Redesigning a nanobody against a Bartonella RelE/ParE family toxin

The starting design is a 125-residue nanobody that does not settle into any well-defined position on its target, a type II toxin-antitoxin system RelE/ParE family toxin from an unclassified Bartonella. All structures and outcomes here are computed, and none has been checked by experiment.

The target sequence is: MAYQLTPQAEQDLEEIWHFGAQTWSENQADKYLDELVSVFELISIMPNLAPLRHNFEPPVHIHVHHQHVIIYNLVGENIVIIRILGGKQNWPVLLKELDF

The starting nanobody is: DVQLVESGGGLVQPGGSLRLSCAASGRTRRIRSIGWFRQAPGKEREFVVAIRWRSGKQDAVSLEGRFTISRDNAKNTVYLQINSLRPEDTAVYYCASRSRFQGGLSRNPEDYKYWGQGTLVTVSS

Here is the predicted structure of the unmutated complex.
Amino acid sequence: MAYQLTPQAEQDLEEIWHFGAQTWSENQADKYLDELVSVFELISIMPNLAPLRHNFEPPVHIHVHHQHVIIYNLVGENIVIIRILGGKQNWPVLLKELDF
Amino acid sequence: DVQLVESGGGLVQPGGSLRLSCAASGRTRRIRSIGWFRQAPGKEREFVVAIRWRSGKQDAVSLEGRFTISRDNAKNTVYLQINSLRPEDTAVYYCASRSRFQGGLSRNPEDYKYWGQGTLVTVSS
């Protein structure tokens, strides 16, 4: 499978990078972003690594990597990365603010 | 945004060699990889070679062994070396960048977000 990111997921990654660059360094922010992309590649190989969560509408897959929650679905033969949110944020509430 | 500028095209004889340059500017931290494509008149764009951006490891994939790729990280520039040039290599050569948020190397032009304007290579006897 291949993967794609929503515009919101791309924005989430930019914000994660900016936070990391301000908090640690640009080099460390770059390394963490590369880790996240590697996780997207892993999800593309093993799309059911995280179970589908039916308590959301529509249902979504949720994968945790360090301090972030990667929210995705399968669309046809592709993985769509919907959001990447902070693990300490109230992401179930934030998801309900999205217009799916 | 990322801007890409190709240079080094020109007229060459069959059997010769040519080195094309792709200089990147702007938000170059957003580049995952650089690919070279070519388009001959009346044909679709064809993958030539791609390389990872700023990786310490020189991961590259090419159409065939006559095409090699290298990078100069200090100059934000990628080079395409074309050896043993043939008349069928005549084309406009484009460099393109793949977003850092996307996967690794790709042969598919639809996976590339930013494109240069191209540089013409003409191989004639």

Numbering runs sequentially along each chain, without an antibody scheme. Substitutions are always in the nanobody, and each variant is built on the running best and compared with it.

The first variant, Arg100Ala in CDR3, ranks worse than the start. A long, positively charged side chain shrinks to a methyl group, but neither design is placed reliably enough for contacts to explain the difference. Arg100 stays.

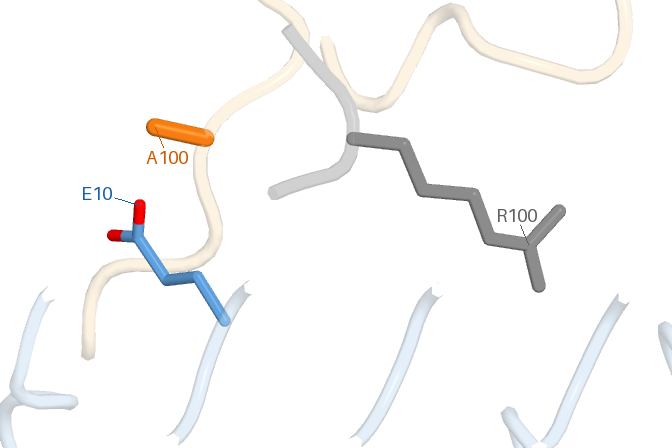
Arg100Ala near target Glu10, with the old binder laid onto the new pose, the old side chain gray, the new one orange and target residues blue. Only one of the repeated predictions is pictured each time, with dashes for its possible hydrogen bonds; the description keeps to bonds found in a majority of the models.

With Gln58Asn in CDR2 and Gly103Pro in CDR3, computed binding goes up. The nanobody now takes a definite position, with Pro103 resting against target Tyr3, Val37 and Glu41, while Asn58 makes no lasting contact. Proline plausibly adds nonpolar surface and stiffens the loop, although the two substitutions are not tested separately. Both enter the running best.

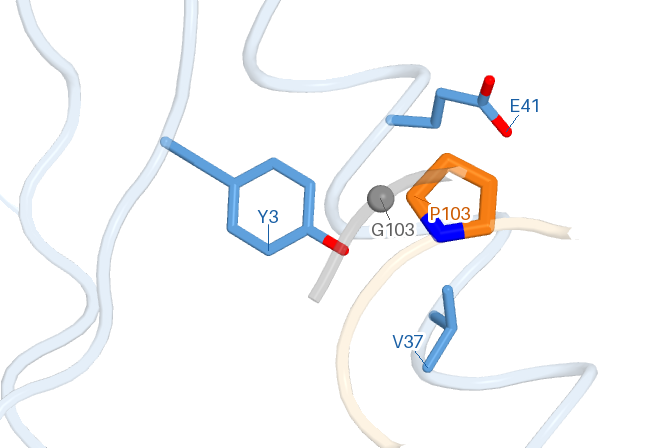
Gly103Pro with target Tyr3, Val37 and Glu41.

Gln102Tyr is predicted to be strongly beneficial. The glutamine touches only target Tyr3, whereas the tyrosine lies along the target's strand at Tyr3, Gln4 and Leu5 and hydrogen bonds to the Leu5 backbone. CDR1 also gains contacts, Arg29 with target Glu26 and Asp30, and Arg30 with target Trp17. A better grip on the strand seems to help seat the nanobody against the helices too. Tyr102 is carried forward.

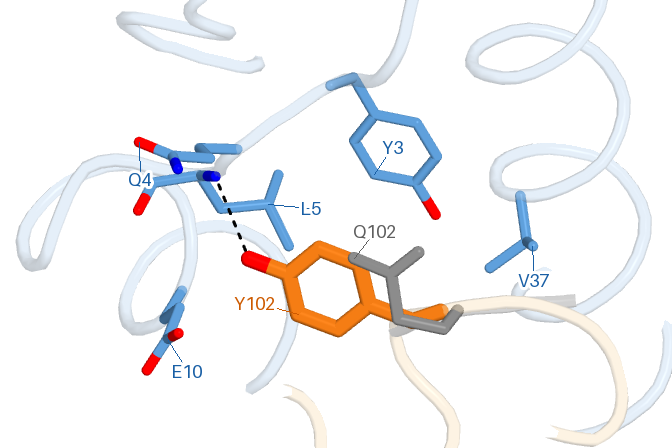
Gln102Tyr beside target Tyr3, Gln4 and Leu5.

Combining Arg29Lys and Arg100Lys sends computed binding sharply down. Lys29 keeps the salt bridge to target Glu26 but loses the packing there and the bridge to target Asp30. Lys100 still reaches target Asp30 and Leu33, but no longer Asp34. Since charge is unchanged, the likely difference is arginine's broad guanidinium group, which can span neighbouring carboxylates.

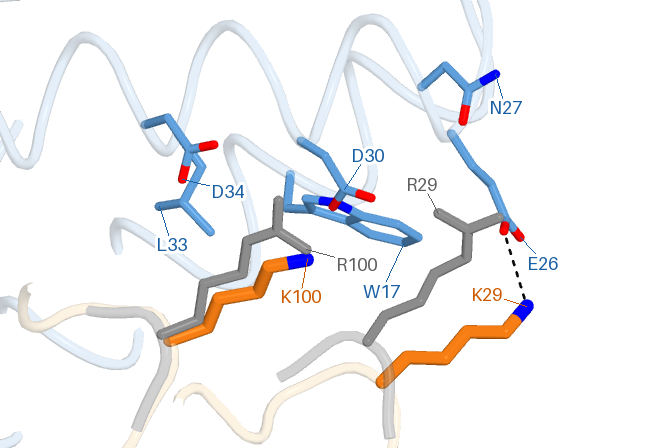
Arg100Lys and Arg29Lys with target Glu26, Asp30, Leu33 and Asp34.

For Arg27Lys with Phe101Tyr, the predicted effect is negative. Lys27 gives up the salt bridge to target Glu14. Tyr101 retains the phenylalanine's backbone hydrogen bond to target Tyr3 and its seat among target Leu5, Glu10, Leu13, Glu14 and Leu33, even adding a hydrogen bond to Glu14. The cost could be the lost bridge, or a hydroxyl in partly nonpolar surroundings.

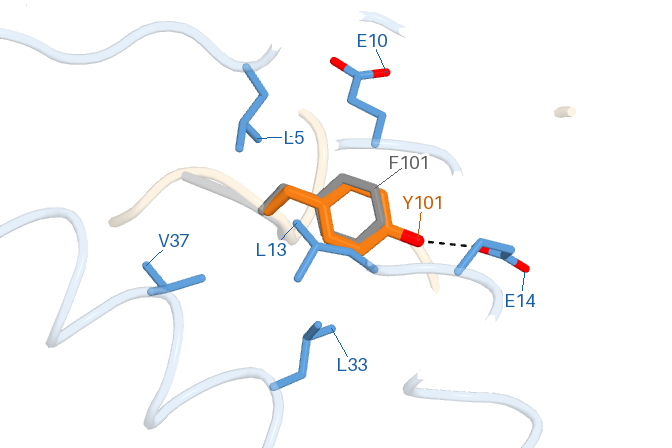
Phe101Tyr among target Leu5, Glu10, Leu13, Glu14 and Leu33.

Arg29His on its own ranks worse. The histidine leans on target Trp17 in place of pairing with target Glu26 and Asp30, and the nanobody's Arg30 loses its contact with that tryptophan. A shorter, mostly uncharged side chain appears poorly suited to this acidic patch.

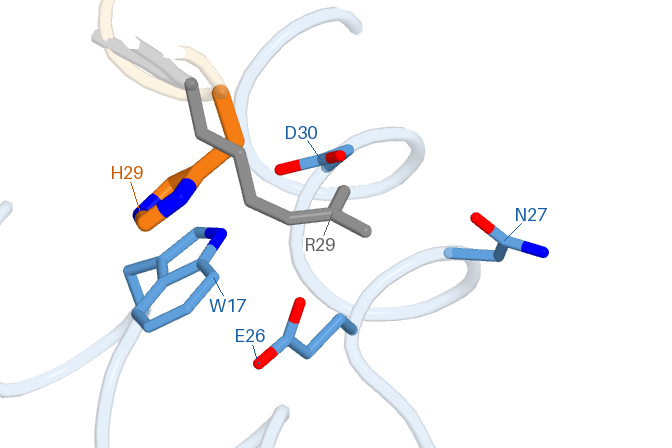
Arg29His with target Trp17, Glu26, Asn27 and Asp30.

Arg27Gln is predicted to be neutral, and the running best is unchanged. The salt bridge to target Glu14 disappears with nothing in its place, so it probably contributes little. That makes Phe101Tyr the likelier cause of the earlier decline with Arg27Lys, without proving it.

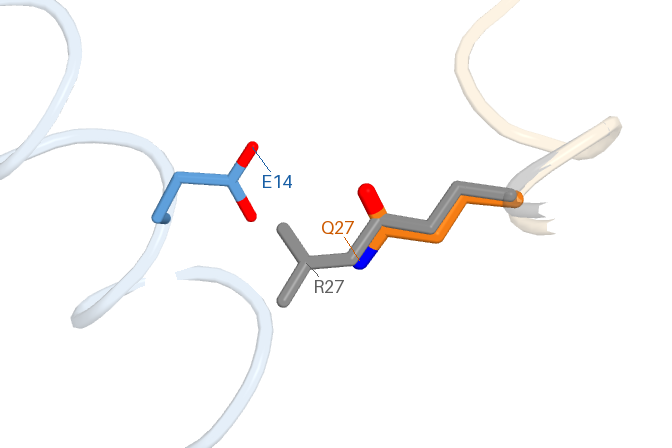
Arg27Gln beside target Glu14.

The variant carrying Arg32Leu and Arg100Gly ranks far worse. In the running best, both arginines pair with target Asp34, and Arg100 also engages target Asp30 and Leu33. Without them the nanobody has no dependable placement. Lost charge pairing is a reasonable explanation, and glycine may loosen CDR3 as well.

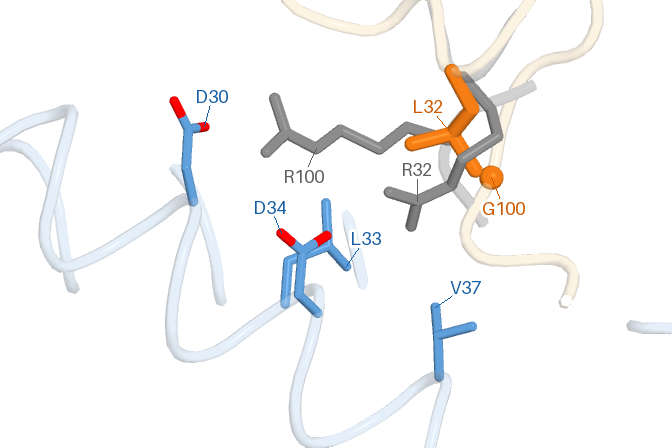
Arg100Gly and Arg32Leu laid onto the earlier design's pose, with target Asp30, Leu33, Asp34 and Val37.

Arg30Gly together with Tyr102Leu has a strongly negative predicted effect. Gly30 offers nothing to replace the arginine's bridge to target Glu14 or its packing against target Trp17. Leu102 reaches only target Tyr3 and has no hydroxyl for the strand's backbone. Both loops lose contacts, so the cost cannot be assigned to either.

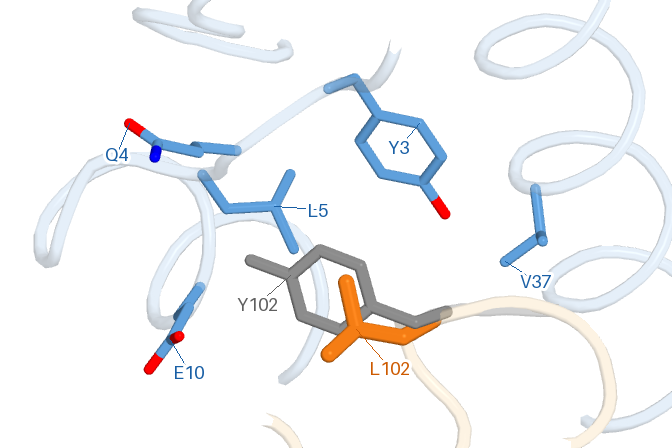
Tyr102Leu beside target Tyr3, Gln4 and Leu5.

Computed binding goes down steeply with Arg100Asn and Tyr102Arg. The model no longer finds a clear position for the nanobody, so there are no new contacts to read. Presumably asparagine cannot replace the salt bridges to target Asp30 and Asp34, and a flexible arginine is a poor stand-in for the ring along the strand.

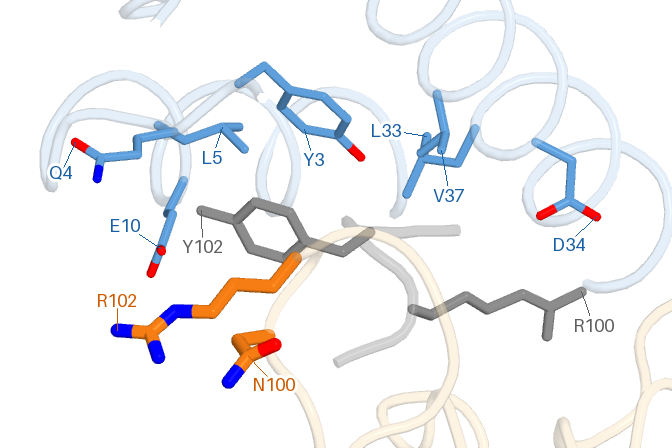
Tyr102Arg and Arg100Asn with target Tyr3, Gln4, Leu5, Leu33 and Asp34.

The single substitution Tyr102Trp is predicted to be strongly deleterious. Tryptophan still lies against target Tyr3 and Leu5, but the Gln4 contact and the hydrogen bond to the Leu5 backbone are gone. An aromatic ring alone seems insufficient here, and tyrosine's particular shape and hydroxyl probably matter.

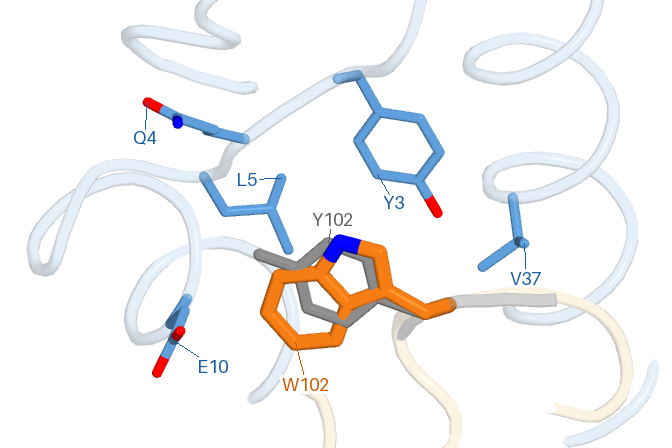
Tyr102Trp with target Tyr3, Gln4, Leu5, Glu10 and Val37.

Pairing Arg27Ser with Arg32Gly gives a variant that ranks worse. The respective bridges to target Glu14 and Asp34 vanish. Nanobody Arg29 takes over from Arg30 against target Trp17, and Pro103 slips off target Tyr3. Since position 27 tolerates glutamine, suspicion falls on position 32, though it is not changed alone.

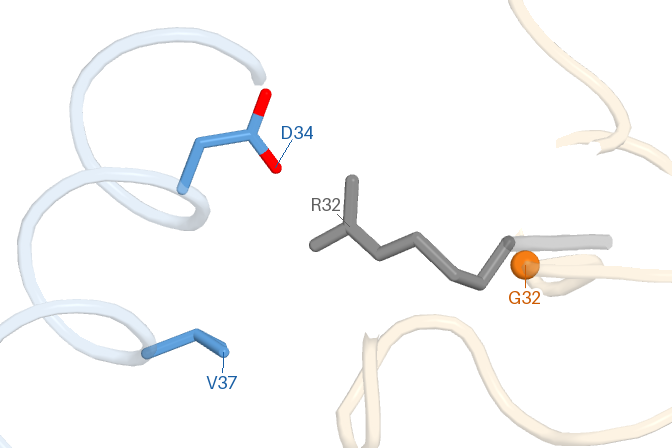
Arg32Gly near target Asp34 and Val37.

Tyr102Gln and Pro103Gly, which restore the starting CDR3, have a large negative predicted effect. Without the tyrosine on the target's strand and the proline against target Tyr3, Val37 and Glu41, the placement becomes uncertain again. Asn58 is still present, so it is not enough to hold the modelled nanobody in position.

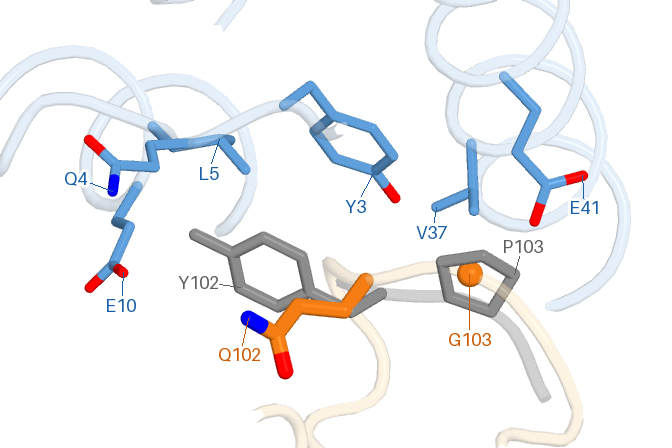
Tyr102Gln and Pro103Gly with target Tyr3, Gln4, Leu5, Val37 and Glu41.

With Arg27Asn and Arg29His, computed binding goes down. Asn27 lets go of target Glu14, and His29 again trades target Glu26 and Asp30 for Trp17, which nanobody Arg30 stops touching. This resembles Arg29His alone, so that substitution could account for the result.

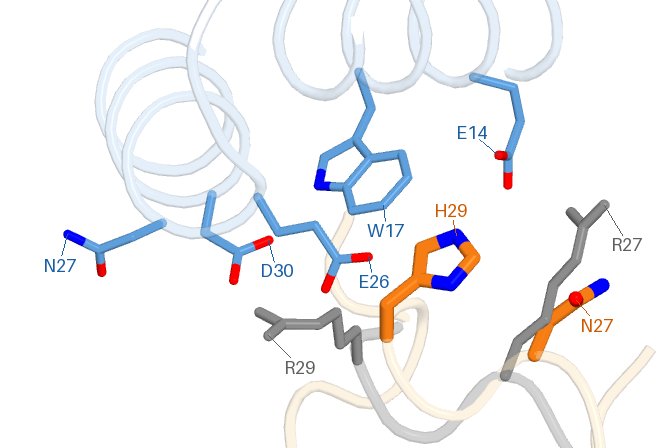
Arg29His and Arg27Asn with target Glu14, Trp17, Glu26 and Asp30.

Arg30Met with Lys113Arg is predicted to be beneficial. Met30 gives up the bridge to target Glu14 but packs against target Leu33 as well as Trp17, and nanobody Arg29 now touches that tryptophan too. In CDR3, Arg113 keeps the lysine's salt bridge to target Glu10. A flexible nonpolar side chain plausibly suits the patch under position 30, though either substitution could supply the gain. Both join the running best.

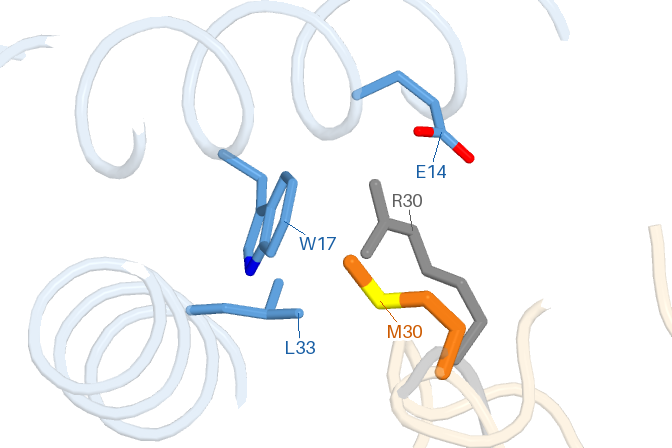
Arg30Met with target Glu14, Trp17 and Leu33.

On this background, Arg29His with Gly56Asn ranks worse. His29 keeps only the contact with target Trp17, losing the bridges to target Glu26 and Asp30. Position 56 in CDR2 makes no stable contact before or after, so the lost bridges are again the likelier cause.

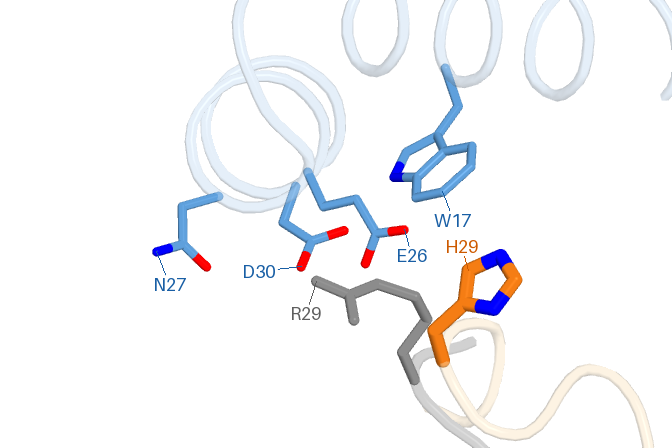
Arg29His near target Trp17, Glu26, Asn27 and Asp30.

Tyr102Asp with Pro103Asn is predicted to be highly deleterious. The rings that cover target Tyr3 and its surroundings give way to small polar side chains, and no trustworthy placement remains. Besides the lost packing, aspartate may be repelled by this acidic face of the target.

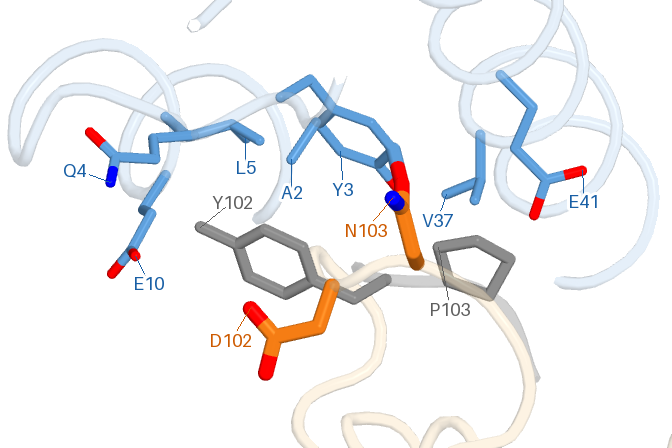
Pro103Asn and Tyr102Asp with target Tyr3, Gln4, Leu5, Glu10, Val37 and Glu41.

The best design overall carries Arg30Met, Gln58Asn, Gln102Tyr, Gly103Pro and Lys113Arg. It ranks far better than the start, and its interface is predicted with confidence.

Its sequence is: DVQLVESGGGLVQPGGSLRLSCAASGRTRMIRSIGWFRQAPGKEREFVVAIRWRSGKNDAVSLEGRFTISRDNAKNTVYLQINSLRPEDTAVYYCASRSRFYPGLSRNPEDYRYWGQGTLVTVSS

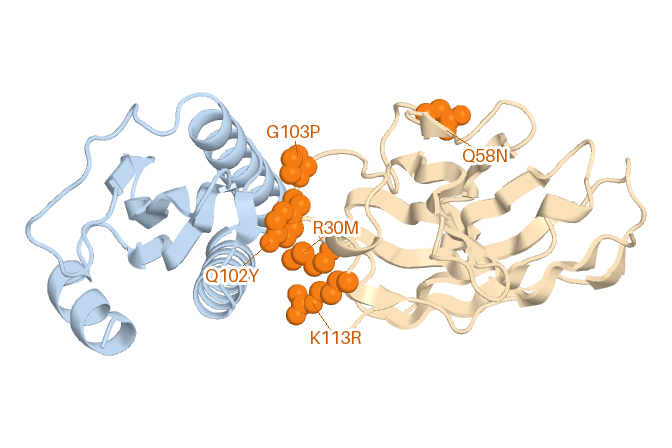
The whole final complex, with the target pale blue, the nanobody pale orange and side chains that differ from the start as orange spheres.

The predictions favor a binder with a compact run of rings in CDR3. Phe101 sits among target Leu5, Leu13 and Leu33 and makes a backbone hydrogen bond to target Tyr3. Tyr102 follows the target's strand and bonds to its backbone, while Pro103 covers target Tyr3, Val37 and Glu41. The case for tyrosine at 102 is clearest, since both glutamine and tryptophan rank far below it in direct comparisons.

Around that core, they favor arginines facing the acidic helices: Arg29 for target Glu26 and Asp30, Arg100 for target Asp30 and Asp34, and probably Arg32 for target Asp34. Nonpolar Met30 against target Trp17 and Leu33, and Arg113 opposite target Glu10, are supported as a pair, while the salt bridge from position 27 looks dispensable. The changes to avoid, on these predictions, are replacing Tyr102, putting histidine at 29, stripping the charge from position 100, and swapping both Arg29 and Arg100 for lysine as though charge alone were enough.